The target is region 2 of a sigma-70 factor from Eubacteriales, part of the subunit that lets bacterial RNA polymerase recognize promoters. The site is mostly helical, with a stretch running from Leu5 to Leu28 and a second patch from Phe38 to Gln44. All structures here are computed, as is every verdict on binding, so none of this has been measured.

Target sequence: MEDILSVPQTYTEYELEEITPIINKWLLTLSKKEQALFILRYWQGESVKSIAKQWNTSSNKLSGKLFRLRNNLKQALEKEGIFL

The binder is a nanobody, numbered sequentially along its chain, and it starts as: QVQLVESGGGLVQAEGSLRLSCLVSGDITFIGVLGWYRQAPGKQREFVARIAFSGSIKYADSVRGRFTISKDNSKKTLYLQMGSLQPEDTAVYYCRLLSLEIYWGQGTQVTVSS

Co-folded model of the target and the binder:
Amino acid sequence: MEDILSVPQTYTEYELEEITPIINKWLLTLSKKEQALFILRYWQGESVKSIAKQWNTSSNKLSGKLFRLRNNLKQALEKEGIFL
Amino acid sequence: QVQLVESGGGLVQAEGSLRLSCLVSGDITFIGVLGWYRQAPGKQREFVARIAFSGSIKYADSVRGRFTISKDNSKKTLYLQMGSLQPEDTAVYYCRLLSLEIYWGQGTQVTVSS
Repeated sequence: MEDILSVPQTYTEYELEEITPIINKWLLTLSKKEQALFILRYWQGESVKSIAKQWNTSSNKLSGKLFRLRNNLKQALEKEGIFL
Repeated sequence: QVQLVESGGGLVQAEGSLRLSCLVSGDITFIGVLGWYRQAPGKQREFVARIAFSGSIKYADSVRGRFTISKDNSKKTLYLQMGSLQPEDTAVYYCRLLSLEIYWGQGTQVTVSS
């Protein structure tokens, strides 16, 4: 699960073109706050601690929400036949 | 809608340097793969470099070690720092975003004289 979104992960060009639209369609199903959290963490590369500081919340709360979001994304990818 | 506008092209002497910029505007709340492609006269458009949402960077073999791709999220700008330019780098350079769809910029001309 984390490998799909981890910074050191290397994707082939085929994989990037297949999964990128699916991830973005999945993002559209989330609340605006959840979208912002995911984008800050995985597109802009901010640490959970940095985001927690910006949002005046705990790292534990954000880590829990990110864990649930990653599981939800995994399910969305599996529905499309993508098992990572 | 998403729009990509390239700038920074021009005429430069061989062994020179140039920095291209691509401003990404519109609704950019999506994750994407940002990249540079180029097309020389009479040739097919070819891959130059890209930076993926994972942070992964890839370069074409012909530019590895000479070009550096980067982005500045606060300015919504993708960059291509080009060094050790040679006449064969002459081309129109295009910015590309893969997101929900594929978006292209209008291109910026780079001409390297000997």

Each step is compared with the parent, the best design up to that point. Mutated residues always belong to the nanobody, and the residues they contact belong to the target.

Step 1 pairs S54T in CDR2 with L100P in CDR3. Ser54 only grazes Ser6, Val7 and Tyr11, while Leu100 rests on Asn24 and Lys25. The pair is predicted to be harmful, and no reliable pose emerges. Proline may distort the loop, but either mutation could be responsible.

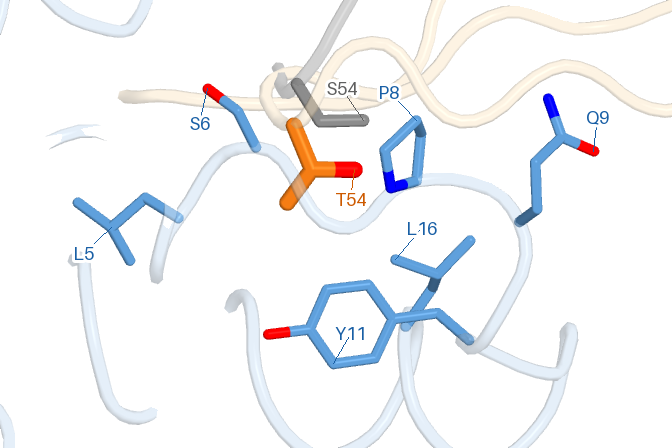
S54T near the target's Leu5, Ser6 and Tyr11, with the old side chain gray, the new one orange and target residues blue. Here and below, any dashes link polar atoms that lie close in one sampled model; only those that persist from model to model count as bonds in the text.

Step 2 makes T29N and L34N in CDR1, where Thr29 brushes Ile39 and Leu34 lies against Trp43. Together they are predicted to be harmless, though no improvement, so the parent stays. Asn29 still brushes Ile39, and Asn34 has no lasting contact. Small gains elsewhere, including a hydrogen bond from the nanobody's Ser99 to Asn24, may offset the losses.

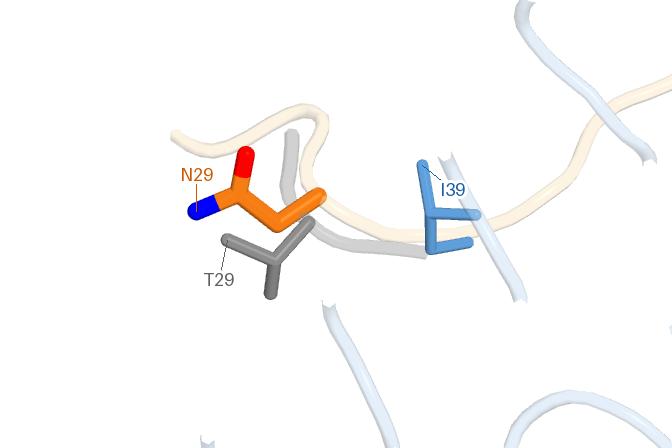
T29N beside the target's Ile39.

Step 3 is F53L, at a CDR2 ring that touches Leu5, Leu16, Ile19 and Ile23. This is predicted to be damaging. The complex cannot be placed with confidence, perhaps because leucine is too small to span this broad hydrophobic surface.

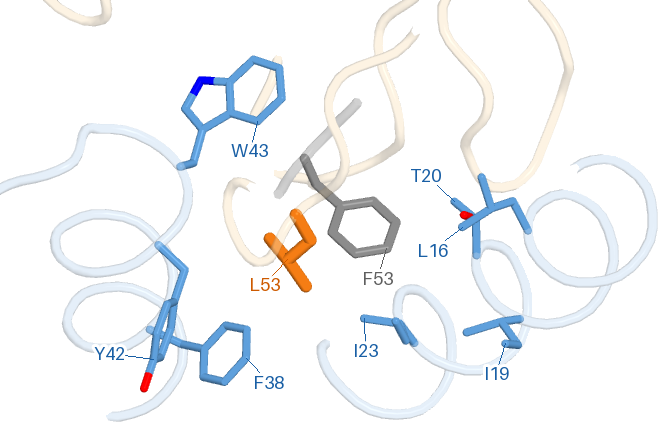
F53L among the target's Leu16, Ile19, Thr20 and Ile23.

Step 4, I31E, replaces a CDR1 residue that packs against Leu27, Phe38 and Trp43 and hydrogen-bonds to Asn24 through its backbone. The change is predicted to be harmful and leaves no dependable pose. Burying a carboxylate among these nonpolar groups is probably costly.

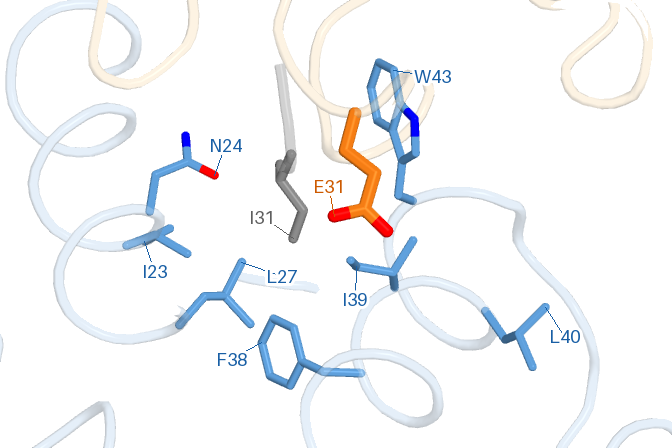
I31E, laid onto the parent's pose, with the target's Asn24, Leu27, Phe38 and Trp43.

Step 5 tries L98F in CDR3, where the leucine sits on Glu17 and Thr20. Phenylalanine is predicted to be damaging. The binding mode becomes uncertain, and a rigid ring may simply not fit against the helix here.

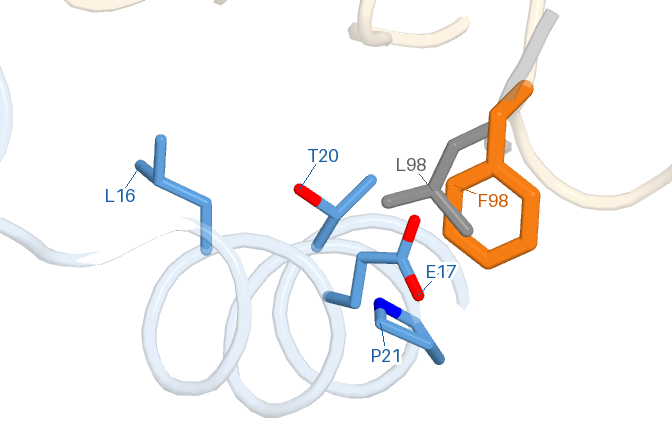
L98F next to the target's Glu17 and Thr20.

Step 6 is R50K in CDR2. Arg50 forms a salt bridge with Glu13, hydrogen-bonds to the backbone of Tyr11 and leans on Leu16. Although it keeps the charge, the swap is predicted to be harmful, with no trustworthy pose. Lysine likely lacks the reach and multiple hydrogen-bond donors of arginine.

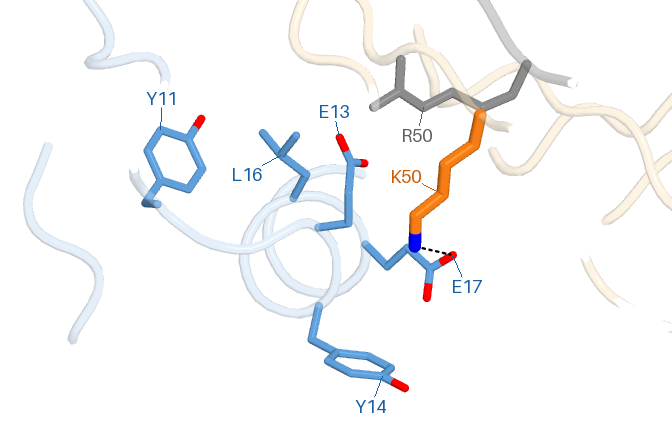
R50K with the target's Tyr11, Glu13 and Leu16.

Step 7, L100M, changes the leucine lying on Asn24 and Lys25. It is predicted to be helpful and becomes the parent. Met100 keeps both partners, and neighboring Ser99 gains a hydrogen bond to Asn24. The flexible side chain may let the loop settle more comfortably on the helix.

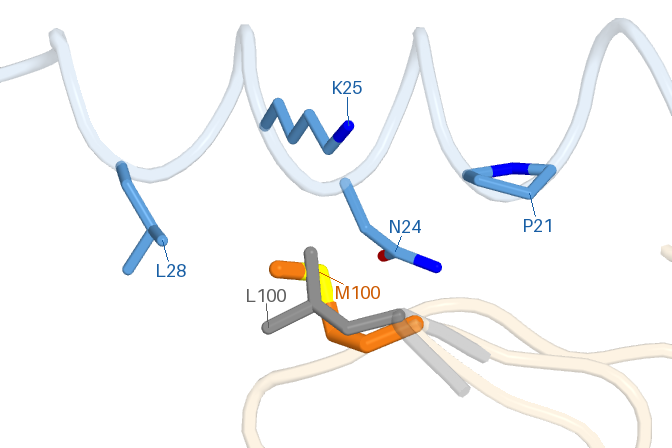
L100M against the target's Asn24 and Lys25.

Step 8 combines L34I and S56N. Leu34 touches Trp43, whereas Ser56 in CDR2 has no consistent partner. The combination is predicted to be advantageous, and both mutations are carried forward. Ile34 stays on Trp43, Asn56 hydrogen-bonds to the backbone of Gln9, and framework Lys71 now also packs against Trp43, though the Ser99 bond goes. Asparagine's extra reach is a plausible benefit, but the credit cannot be divided.

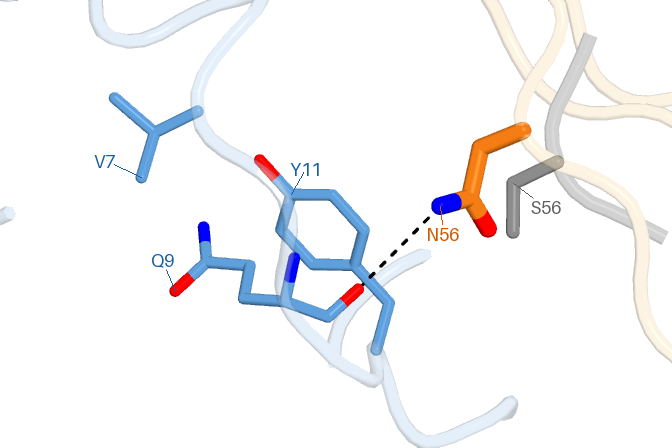
S56N near the target's Val7, Gln9 and Tyr11.

Step 9 is I31Y. In this parent, Ile31 nestles among Ile23, Phe38, Ile39 and Trp43, with its backbone bonded to Asn24. Tyrosine is predicted to be severely damaging. No convincing pose remains, which suggests the pocket is too small for the ring.

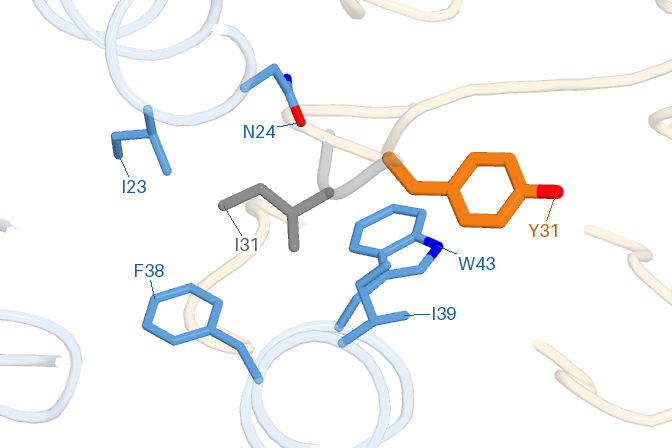
I31Y, laid onto the parent's pose, amid the target's Ile23, Phe38, Ile39 and Trp43.

Step 10 makes S54G. Ser54 now hydrogen-bonds to the backbone of Leu5 and shares a backbone-to-backbone bond with Tyr42. Removing the side chain is predicted to be helpful, so Gly54 joins the parent. The Tyr42 bond survives and the Leu5 bond is lost, while the nanobody's Ile102 picks up Glu17 and Phe53 leaves Ile19. Glycine may suit the turn or allow a closer approach.

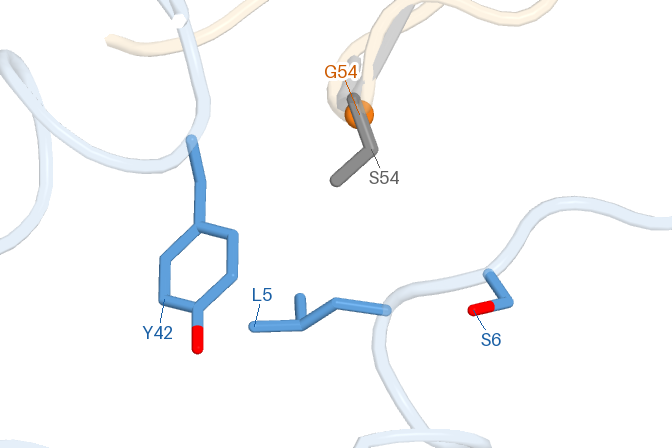
S54G beside the target's Leu5, Ser6 and Tyr42.

Step 11 is S99T, at a CDR3 serine in only light contact with Thr20, Pro21 and Asn24. Threonine is predicted to be advantageous and is kept. Its backbone hydrogen-bonds to Asn24, possibly because the branched side chain steadies the loop.

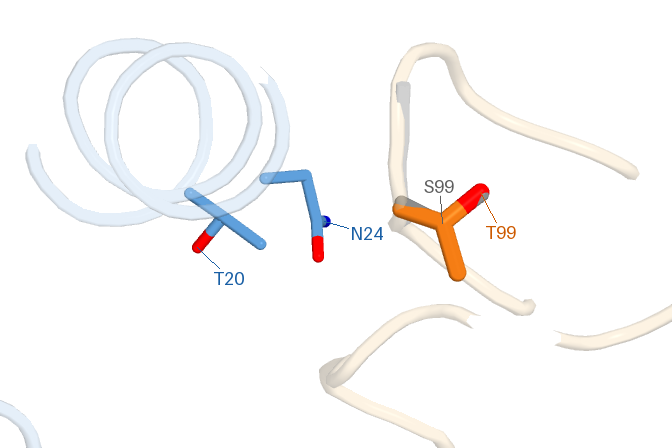
S99T near the target's Thr20 and Asn24.

Step 12, I31V, shortens the residue packed against Ile23, Phe38 and Trp43. This is predicted to be tolerated, without enough gain to replace the parent. Val31 keeps Phe38, Trp43 and the backbone bond to Asn24, and trades Ile23 for Ile39, although Thr99 loses its bond. Valine's similar branching probably preserves the fit.

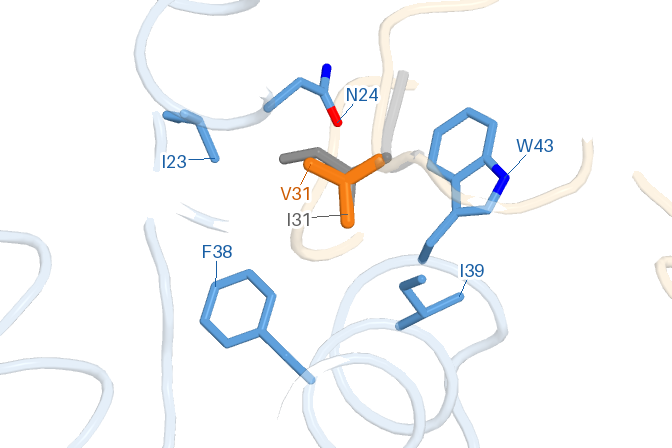
I31V with the target's Ile23, Phe38, Ile39 and Trp43.

Step 13 tries G54L, where glycine's contact is the backbone bond to Tyr42. Leucine is predicted to be harmful. It retains that bond and even adds packing on Leu5 and Tyr42, while Ile102 loses Glu17. The contacts do not clearly explain the result, though a side chain here may strain the turn.

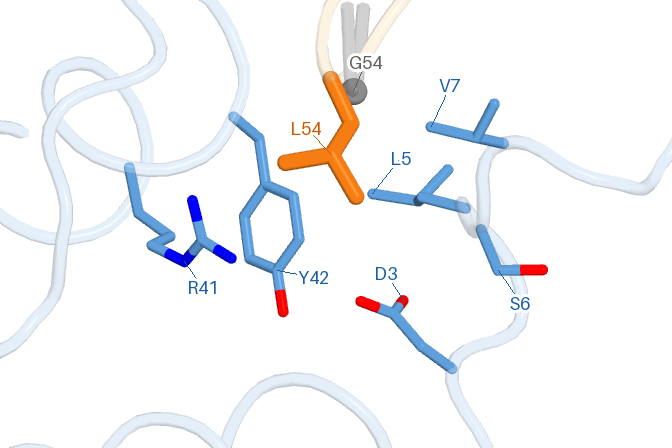
G54L between the target's Leu5 and Tyr42.

Step 14 pairs I31L with I34V. Both isoleucines touch Trp43, and Ile31 also engages Ile23, Phe38 and Asn24. The double mutation is predicted to be damaging. Each new residue contacts only Trp43, and the bonds from the nanobody's Asn73 to Gln44 and Thr99 to Asn24 disappear. Leucine's shape may fit the pocket poorly, but Val34 could contribute too.

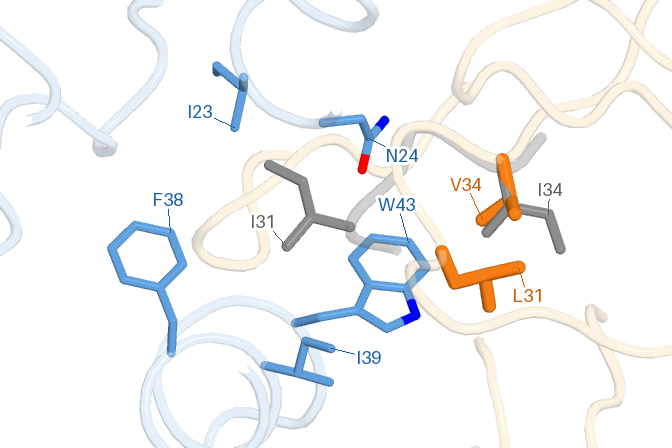
I31L and I34V near the target's Ile23, Phe38 and Trp43.

Step 15, R50A, truncates the arginine that packs on and pairs with Glu13. The prediction is that this is very harmful. Ala50 holds no steady contact, and in CDR3, Leu98 loses Leu16 and Ile102 loses Glu17. Together with R50K, this suggests that arginine itself anchors this end of the site.

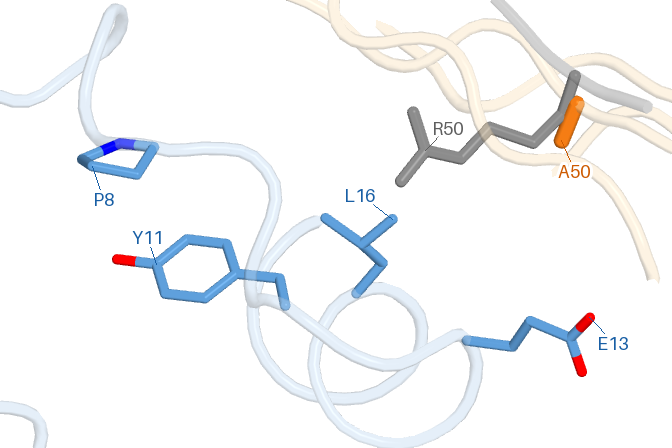
R50A facing the target's Tyr11, Glu13 and Leu16.

Step 16 brings F53L together with N56I. Here Phe53 covers Val7, Leu16, Thr20 and Ile23, and Asn56 lies on Pro8 and Gln9. The pair is predicted to be strongly damaging. Ile56 keeps the same partners, but Leu53 retains only Ile23 and shifts to Leu5 and Trp43. Since F53L alone was harmful in an earlier parent, losing the ring probably accounts for part of this.

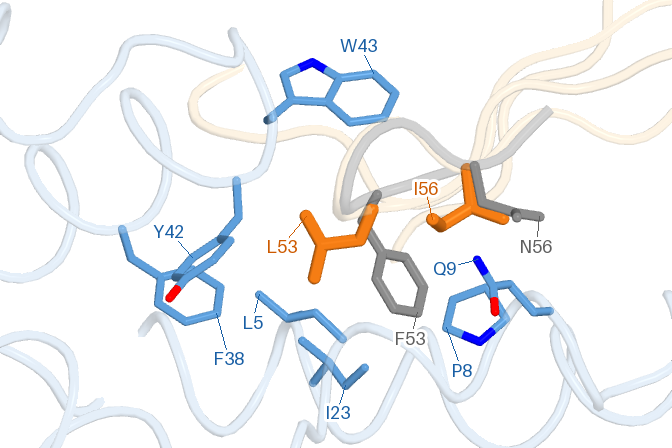
F53L and N56I with the target's Leu5, Pro8, Gln9, Ile23 and Trp43.

Step 17 is I34W, at the isoleucine resting on Trp43. Tryptophan is predicted to be harmful here. It still touches Trp43, and Arg50 gains contacts with Tyr11 and Leu16, but the Asn73 and Thr99 hydrogen bonds are lost. The bulky ring may nudge the nanobody out of position.

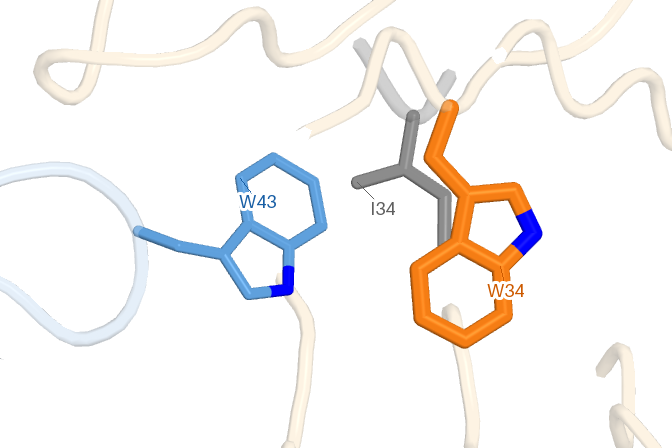
I34W against the target's Trp43.

The best design is therefore the one from step 11, carrying L34I, S54G, S56N, S99T and L100M. It has a confidently modelled interface and is predicted to be far better than the start.

Its sequence is: QVQLVESGGGLVQAEGSLRLSCLVSGDITFIGVIGWYRQAPGKQREFVARIAFGGNIKYADSVRGRFTISKDNSKKTLYLQMGSLQPEDTAVYYCRLLTMEIYWGQGTQVTVSS

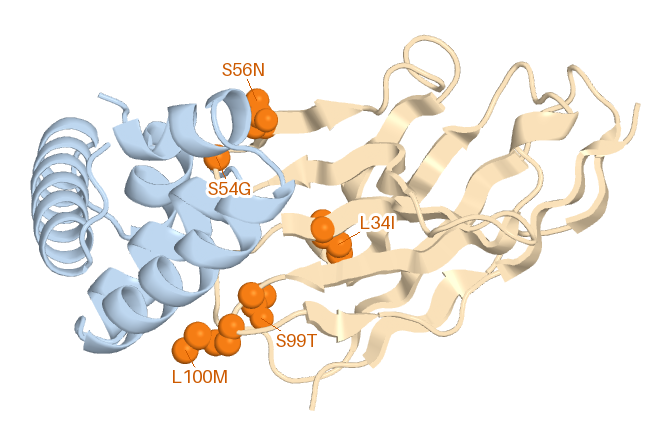
The final complex, with the target pale blue, the nanobody pale orange and side chains that differ from the start as orange spheres.

For this target, the predictions favor a binder built around three positions. Position 31 needs a small, beta-branched hydrophobe, isoleucine or valine, for the pocket by the target's Phe38 and Trp43. Position 53 prefers phenylalanine over leucine on the surface around Leu16 and Ile23, and position 50 wants arginine opposite Glu13. In the final model, the nanobody's Lys58 and Arg96 add salt bridges to Glu13 and Glu17, though neither was varied.

Around that core, the predictions favor glycine at 54, leucine at 98, threonine at 99 and methionine at 100, with Ile34 and Asn56 supported only as a pair. They argue against a negative charge at 31, aromatic rings at 31 and 98, tryptophan at 34, leucine at 54, and lysine or alanine at 50. Fit appears to matter more than bulk, since a larger side chain can add contacts and still weaken predicted binding.